The target is a glutaredoxin from Bacilli.

Target sequence: MENNILYYSDVCPDTKSFLNELNRLEVRFKSVNITESISNLKEFLAVRDNEAVFNDKKETNQVGIPVLVTEDKEYLFDGEQLRNKFDN

Starting binder sequence: SEEFEKRLMKLFKLFDIETLEKMLEKFEEMLEEEEKNGGDEEVIEELKQIIKVIRIQIRLKKAAQQ

Co-folded model of the target and the binder:
Amino acid sequence: MENNILYYSDVCPDTKSFLNELNRLEVRFKSVNITESISNLKEFLAVRDNEAVFNDKKETNQVGIPVLVTEDKEYLFDGEQLRNKFDN
Amino acid sequence: SEEFEKRLMKLFKLFDIETLEKMLEKFEEMLEEEEKNGGDEEVIEELKQIIKVIRIQIRLKKAAQQ
Repeated sequence: MENNILYYSDVCPDTKSFLNELNRLEVRFKSVNITESISNLKEFLAVRDNEAVFNDKKETNQVGIPVLVTEDKEYLFDGEQLRNKFDN
Repeated sequence: SEEFEKRLMKLFKLFDIETLEKMLEKFEEMLEEEEKNGGDEEVIEELKQIIKVIRIQIRLKKAAQQ
């Protein structure tokens, strides 16, 4: 049922506001904290290196976390994108 | 591996010093626990690579601030 995935780290400054918006929008998701284990970090690296949407982040020197990967494979990096996807 | 290290460099160069220092602490704690518990040698080596890359990025960013 939960097919959305959040990649984040609790040490990143944008994480709190991103999580607050996800909760306000009542979005359900699996959490992957990339600084909790090597396995989690490797999972994010595989996503980051293989998805074209992150190429724009690399070119503009943007980290690319937090990010919500939706069940239909959209990549949402900020509150505006979350609202556009999930707000009525 | 060298490919793993290259991916780590590309990622960690994008974080600021304060965030890198917090991440470094997290991975150093993981390494200490793995070594204490006699963990998988491959995991230990990968943790050492992660820590090495983060320390390099912190050093480079501090040098750029001067």

All structures and binding changes described here are computational predictions rather than experimental observations.

## Mutant 1

The starting binder, the first template, receives p.Phe4Tyr, p.Leu14Val and p.Lys26His. In helix 1, Phe4 rests against target Lys42 and Leu45, and Leu14 against target Asn61 and Val63; in helix 2, Lys26 forms a salt bridge with target Asp10. Predicted affinity falls sharply. Tyr4 retains only Lys42, Val14 only Val63, and His26 loses the bridge. These losses may add up, but their separate costs are unresolved.

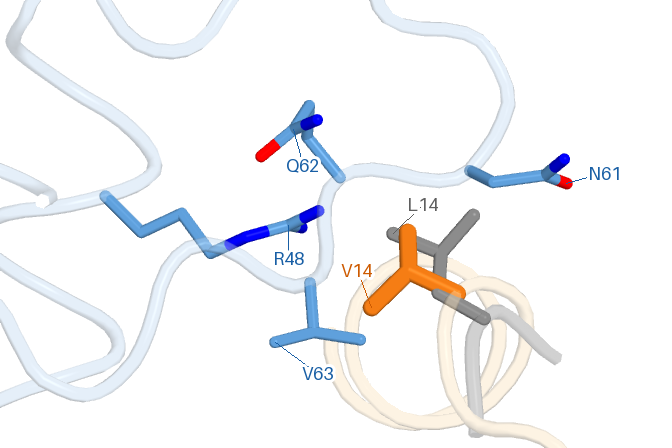
Substitution p.Leu14Val near target Asn61 and Val63, with the old side chain gray, the new one orange and target residues blue. Dashes in these pictures mark polar contacts in a single prediction; a bond that most other predictions lack is treated as absent in the text.

## Mutant 2

This mutant combines p.Phe15Leu, p.Met23Leu and p.Met30Trp. Loop residue Phe15 contacts target Cys12, Val63 and Ile65, while in helix 2 Met23 meets target Val11 and Thr35, and Met30 target Glu36 and Ser37. The result is a large fall in predicted affinity. Trp30 additionally reaches target Ile38, but Leu15 keeps only Val63 and Leu23 only Val11. Poorer hydrophobic packing is a plausible cause.

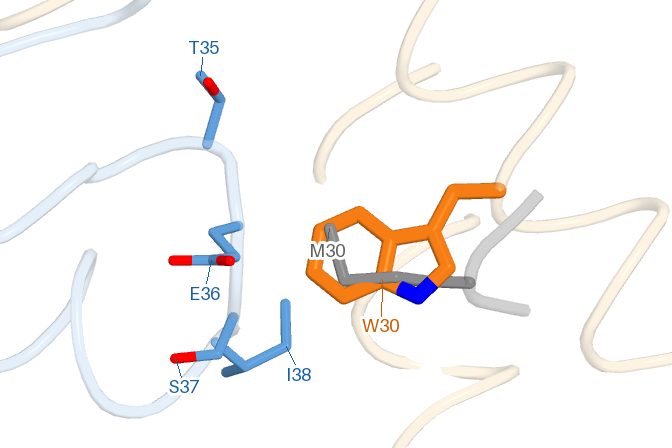
Substitution p.Met30Trp beside target Glu36, Ser37 and Ile38.

## Mutant 3

Substitutions p.Phe15Asp, p.Phe27Met and p.Glu46Arg alter the loop phenylalanine, a helix 2 ring lying against target Thr35 and Leu41, and a helix 3 salt bridge to target Lys42. Predicted affinity falls steeply, and the binder cannot be placed reliably. Carboxylate burial at position 15 or repulsion between Arg46 and target Lys42 could contribute.

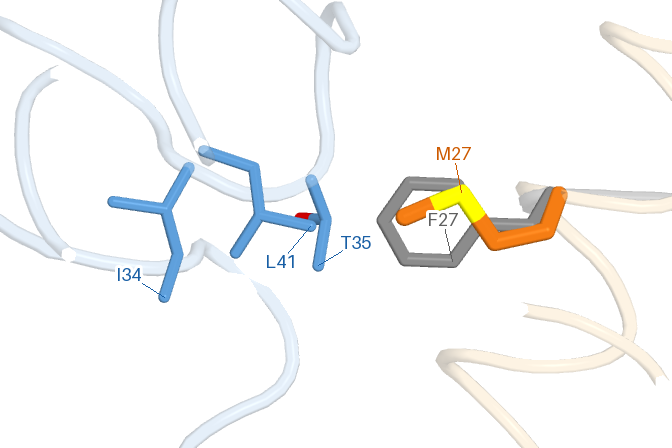
Substitution p.Phe27Met near target Thr35 and Leu41, with the mutant superimposed on the template's pose.

## Mutant 4

The single substitution p.Leu14Gly removes the side chain that contacts target Asn61 and Val63. Predicted affinity rises, and this mutant becomes the template. Gly14 only grazes those residues, but binder Leu11 gains target Phe44 and binder Lys13 gains target Asn61, while Phe27 loses target Leu41. Glycine may let the end of helix 1 settle more comfortably against the target loop.

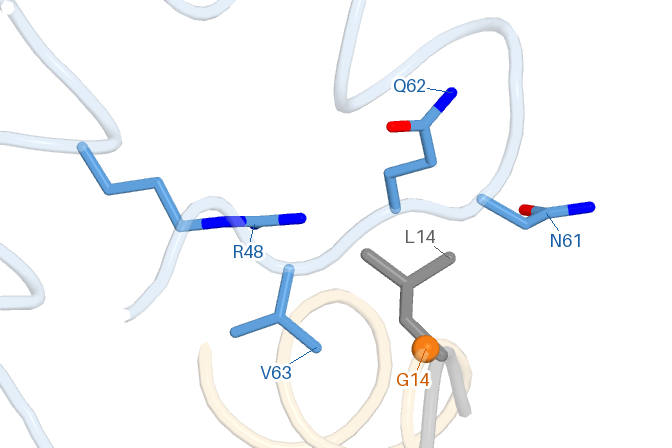
Substitution p.Leu14Gly beside target Asn61, Gln62 and Val63.

## Mutant 5

Next come p.Phe4Gly, p.Leu11Ala and p.Leu47Ile. In the template, Phe4 touches target Lys42, Leu11 lies against target Phe44, Leu45 and Arg48, and Leu47 in helix 3 meets target Ile38. Predicted affinity falls substantially. Ile47 preserves its contact, but Gly4 has no stable partner, and Ala11 loses Phe44, retaining Leu45 and making a backbone hydrogen bond to Arg48. The loss of nonpolar bulk from helix 1 probably matters.

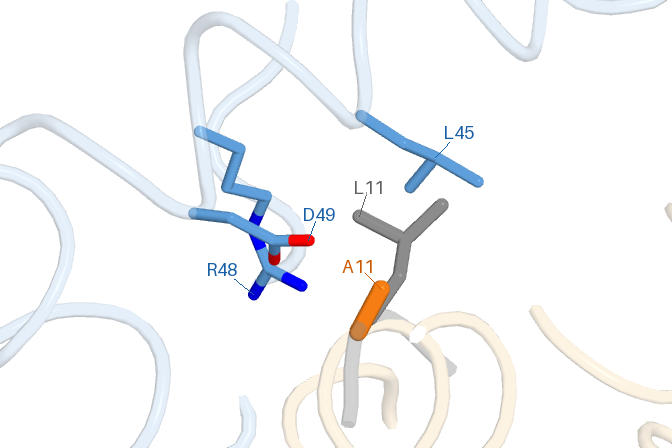
Substitution p.Leu11Ala near target Leu45 and Arg48, with the template superimposed on the new pose.

## Mutant 6

Here p.Phe15Met replaces the ring that spans target Cys12, Val63 and Ile65. A steep fall in predicted affinity follows. Met15 reaches only Val63, as leucine did. Hydrophobicity alone therefore seems insufficient, and this patch probably needs the broad, rigid face of an aromatic ring.

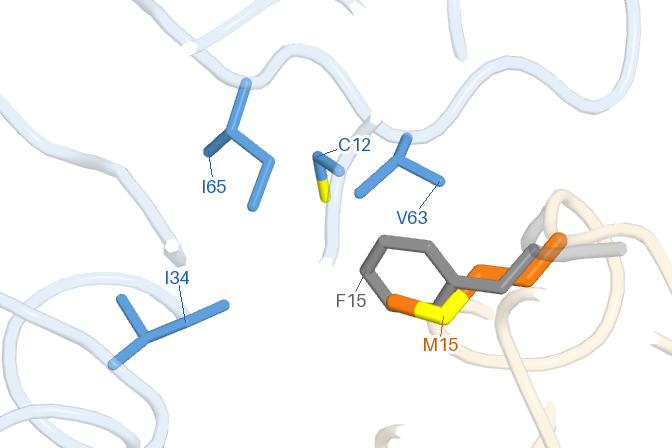
Substitution p.Phe15Met near target Cys12, Val63 and Ile65.

## Mutant 7

Substitution p.Glu42Gln neutralizes a helix 3 residue that has no persistent target contact. Predicted affinity is essentially unchanged, and the template is retained. Gln42 also lacks a steady partner, suggesting that this charge contributes little here.

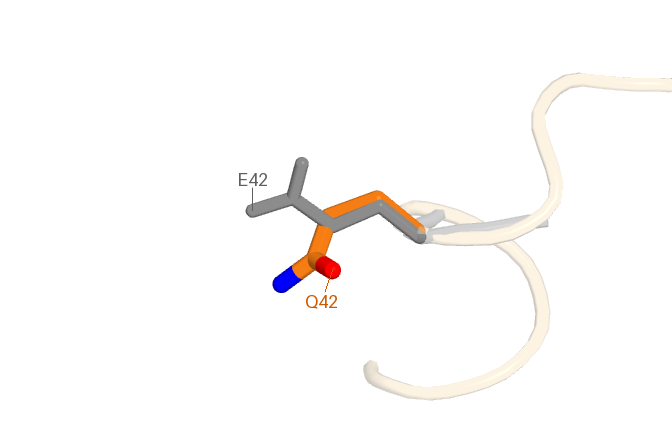
Substitution p.Glu42Gln, with no target residue near enough to show.

## Mutant 8

With p.Met30His, a polar ring replaces the methionine resting on target Glu36 and Ser37. Predicted affinity holds steady, and Met30 stays. His30 contacts Glu36 and hydrogen-bonds to the backbone of target Thr35 and Glu36, while binder Lys26 loses its salt bridge to target Asp10. The gains and losses may cancel.

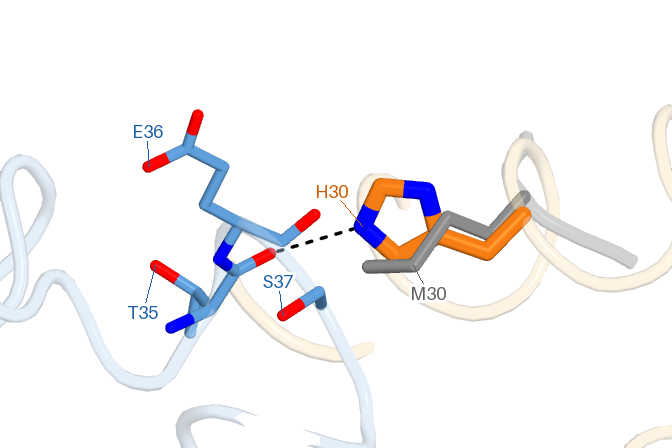
Substitution p.Met30His beside target Thr35, Glu36 and Ser37.

## Mutant 9

Substitution p.Glu46Asn removes the helix 3 carboxylate paired with target Lys42. There is no appreciable change in predicted affinity, so the template stands. Asn46 lies against target Ile38 instead. Either this contact compensates or the salt bridge is worth little, as is common when water competes for both charges.

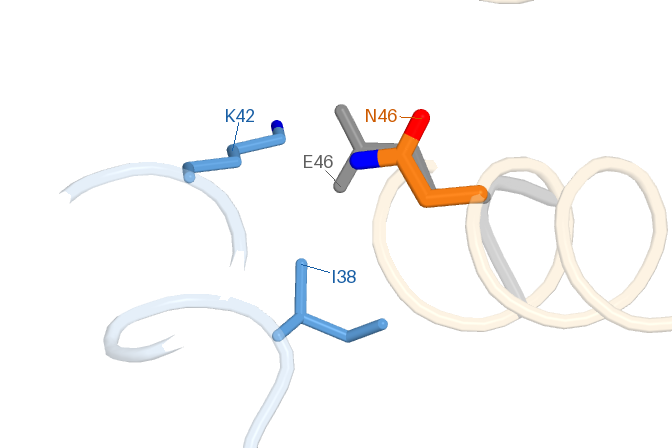
Substitution p.Glu46Asn near target Ile38 and Lys42.

## Mutant 10

In p.Gly14Asn, a side chain returns to the position that skims target Asn61 and Val63. Predicted affinity falls. Asn14 contacts target Gln62 and hydrogen-bonds to its backbone, but binder Lys13 loses target Asn61. Since leucine also fares worse than glycine, space or backbone freedom may matter more here than added contacts.

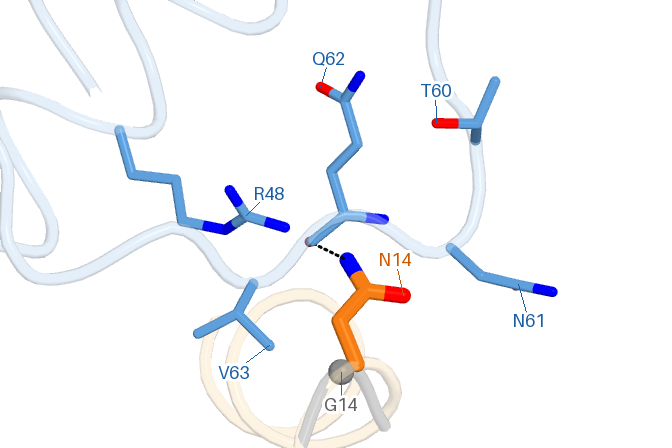
Substitution p.Gly14Asn beside target Asn61, Gln62 and Val63.

## Mutant 11

Substitution p.Leu11Glu puts a charge where leucine meets target Phe44, Leu45 and Arg48. Predicted affinity falls heavily. Glu11 keeps Leu45 and forms a salt bridge with Arg48, but loses Phe44 and approaches the negatively charged target Asp49. The ion pair probably cannot repay the lost packing, the repulsion and the cost of stripping water from a carboxylate.

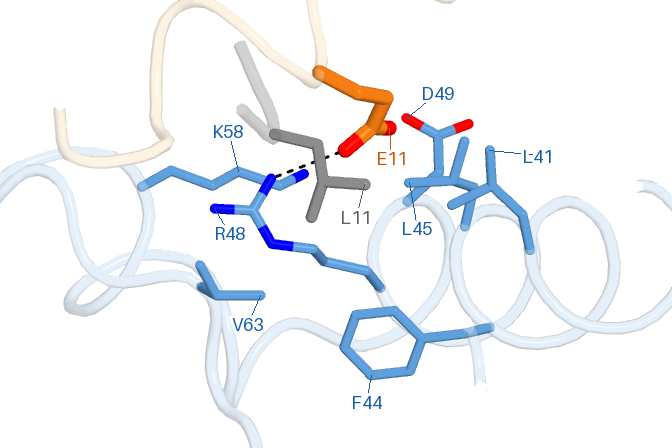
Substitution p.Leu11Glu among target Phe44, Leu45, Arg48 and Asp49.

## Mutant 12

The helix 3 leucine against target Ile38 undergoes p.Leu47Met. Predicted affinity stays level, and the substitution is not carried forward. Met47 makes the same contact, suggesting that either mid-sized nonpolar side chain can cover Ile38.

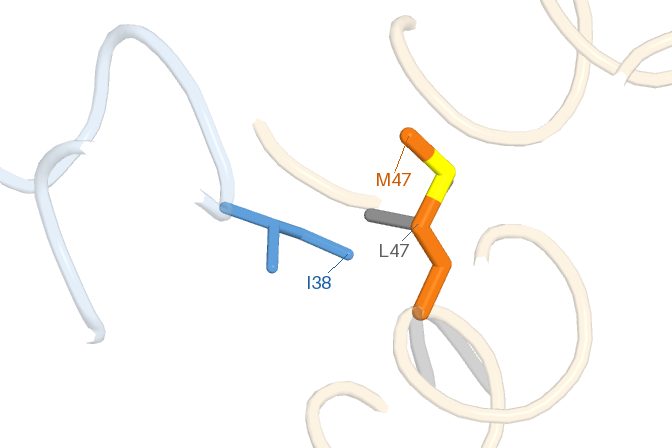
Substitution p.Leu47Met next to target Ile38.

## Mutant 13

This mutant carries p.Leu11Ile, p.Thr19Ile and p.Lys26Asp. Leu11 contacts target Phe44, Leu45 and Arg48; in helix 2, Thr19 brushes target Val11, Cys12 and Pro13, and Lys26 touches target Val11 and pairs with target Asp10. Predicted affinity falls sharply, with no trustworthy binding geometry. Asp26 could repel Asp10, and the branched isoleucines might fit poorly, but these effects cannot be separated.

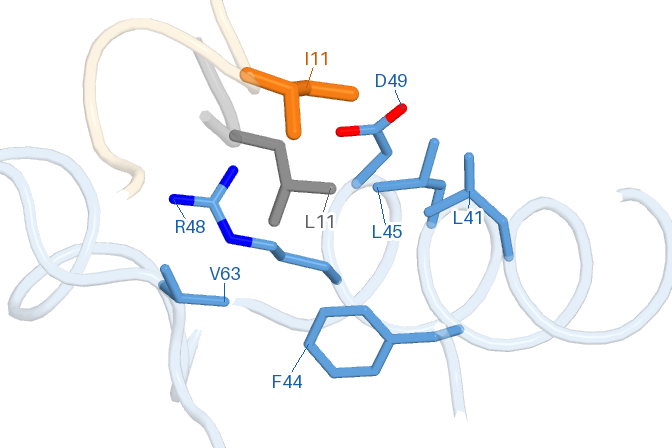
Substitution p.Leu11Ile near target Phe44, Leu45 and Arg48.

## Mutant 14

Substitutions p.Phe4Glu, p.Gly14Pro and p.Phe27Leu replace the rings touching target Lys42 and Thr35, and the glycine near target Asn61 and Val63. The fall in predicted affinity is large. Neither Glu4 nor Leu27 holds a stable contact, Pro14 only skims the target, and binder Leu11 loses target Phe44. Lost aromatic packing and distortion of helix 1 by proline are both possible causes.

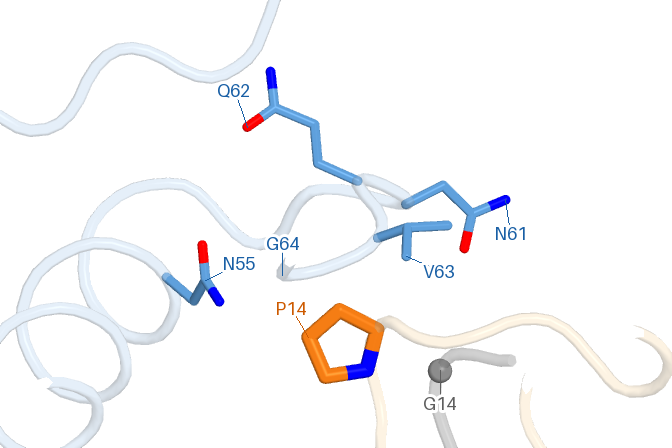
Substitution p.Gly14Pro beside target Asn61, Gln62 and Val63.

## Mutant 15

In helix 2, p.Met23Arg changes the residue lying on target Val11 and Thr35. Predicted affinity falls markedly. Arg23 hydrogen-bonds to Thr35 and forms a salt bridge with target Asp10, but it loses Val11, and binder Lys26 loses its own bridge to Asp10. The mutant apparently sacrifices nonpolar packing merely to exchange one ion pair for another.

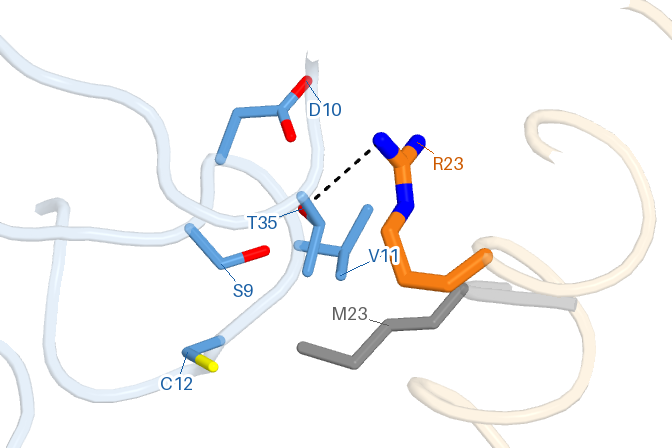
Substitution p.Met23Arg near target Asp10, Val11 and Thr35.

## Mutant 16

Substitution p.Val43Thr introduces a hydroxyl at a helix 3 position that scarcely reaches target Ile38. Predicted affinity hardly moves, leaving the template in place. Thr43 is equally peripheral, which probably explains the tolerance.

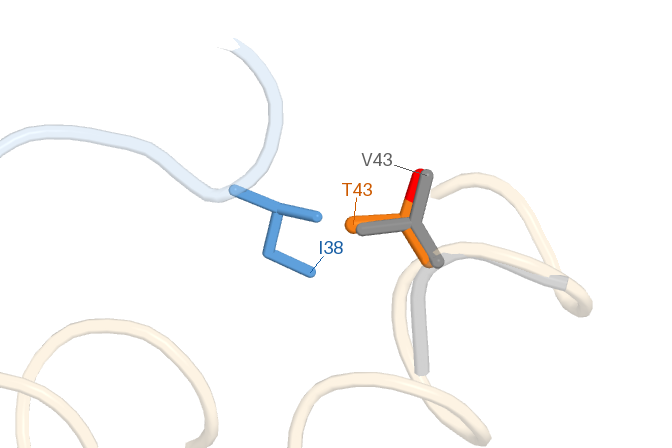
Substitution p.Val43Thr near target Ile38.

## Mutant 17

Here p.Phe4Tyr, p.Phe27Tyr and p.Leu47Met alter residues that contact target Lys42, Thr35 and Ile38, respectively. Predicted affinity is about the same, and none is adopted. Tyr4 shifts to target Leu45, and Met47 keeps Ile38. Tyr27 contacts target Thr35, Ile38 and Leu41 and hydrogen-bonds to the backbone of target Ile34. Retaining both rings may preserve the fit, and Tyr4 seems unlikely to explain mutant 1 by itself.

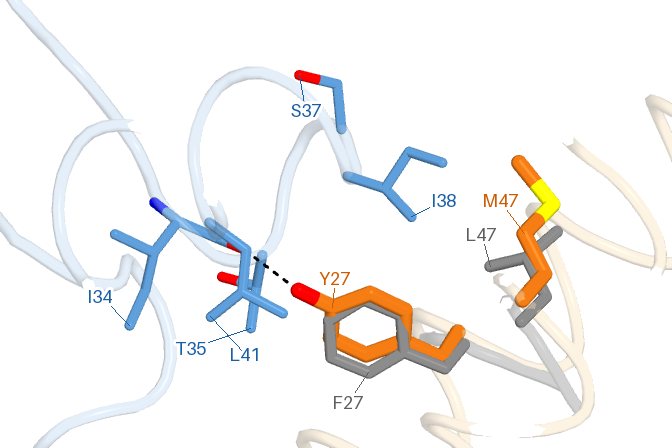
Substitutions p.Phe27Tyr and p.Leu47Met near target Ile34, Thr35, Ile38 and Leu41.

## Mutant 18

Substitutions p.Lys10Asn, p.Met23Ile and p.Ile50Ser span all three helices. Lys10 grazes target Arg48, Met23 covers target Val11 and Thr35, and Ile50 contacts target Ile38 and Leu41. Predicted affinity rises, making this mutant the new template. Asn10 hydrogen-bonds to Arg48 and touches target Lys58, Ile23 keeps both partners, and Ser50 makes only marginal contact. Binder Leu11 gains target Val63, and Phe27 regains target Leu41. Removing a positive charge near Arg48 and Lys58 may help, although no substitution can be credited individually.

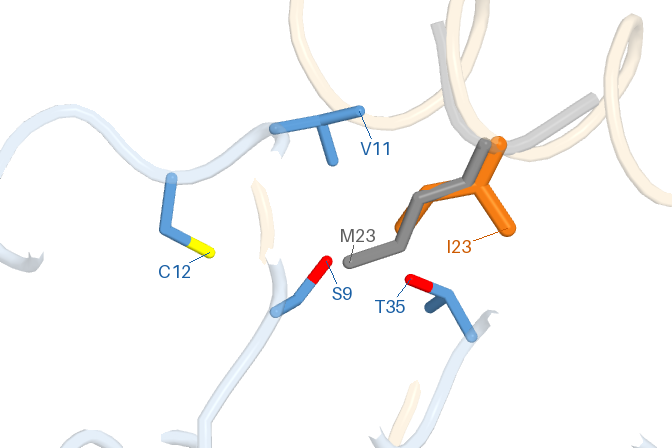
Substitution p.Met23Ile beside target Val11 and Thr35.

## Mutant 19

The template receives p.Lys13Gln, p.Asp16Asn and p.Glu25Ala. Lys13 in helix 1 hydrogen-bonds to target Asn61, whereas Asp16 in the loop and Glu25 in helix 2 have no lasting target contacts. Predicted affinity shows no real change, and the template is kept. Gln13 preserves the hydrogen bond and rests against Asn61, while Asn16 and Ala25 still lack steady partners, so these charges appear dispensable.

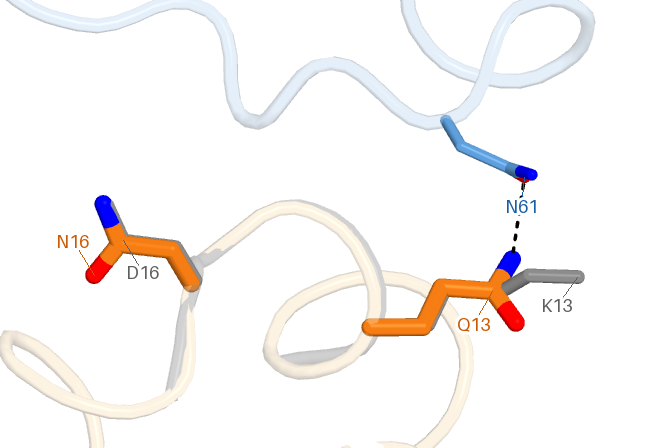
Substitutions p.Lys13Gln and p.Asp16Asn, shown with target Asn61.

## Final design and target preferences

The best design is mutant 18, which carries p.Lys10Asn, p.Leu14Gly, p.Met23Ile and p.Ile50Ser. Its predicted affinity is far above that of the starting binder, and its interface is modelled with confidence.

Final binder sequence: SEEFEKRLMNLFKGFDIETLEKILEKFEEMLEEEEKNGGDEEVIEELKQSIKVIRIQIRLKKAAQQ

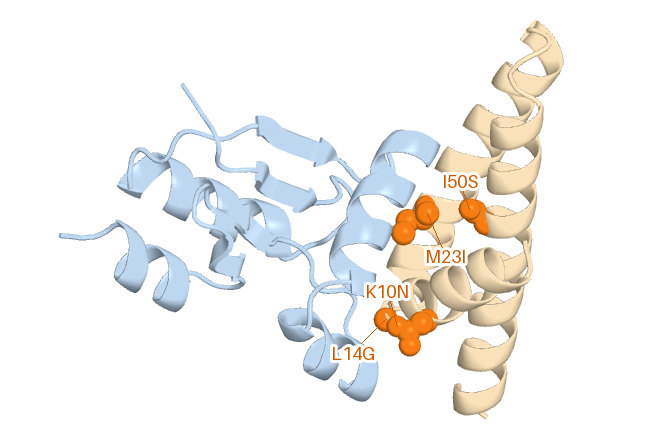
The final complex, with the target pale blue, the binder pale orange and side chains that differ from the start as orange spheres.

The predictions favor a binder anchored by well-fitted nonpolar side chains: Phe15 on target Cys12, Val63 and Ile65; Leu11 on target Phe44, Leu45, Arg48 and Val63; and isoleucine or methionine at position 23 on target Val11 and Thr35. Position 14 does best as glycine. Aromatic rings appear to suit position 4, near target Lys42 and Leu45, and position 27, near target Thr35 and Leu41, though that evidence comes from combined substitutions. Leucine or methionine serves at position 47 against target Ile38.

Polar contacts complete the modelled interface: binder Arg7 pairs with target Asp49, Lys26 with target Asp10, and Glu42 and Glu46 with target Lys42, while Asn10 and Lys13 hydrogen-bond to target Arg48 and Asn61. Positions 13, 30, 42, 43 and 46 tolerate the uncharged polar replacements tried. The predictions argue against losing the ring at position 15, restoring bulk at position 14, and placing charges at positions 11 or 23, even when those charges find a salt-bridge partner.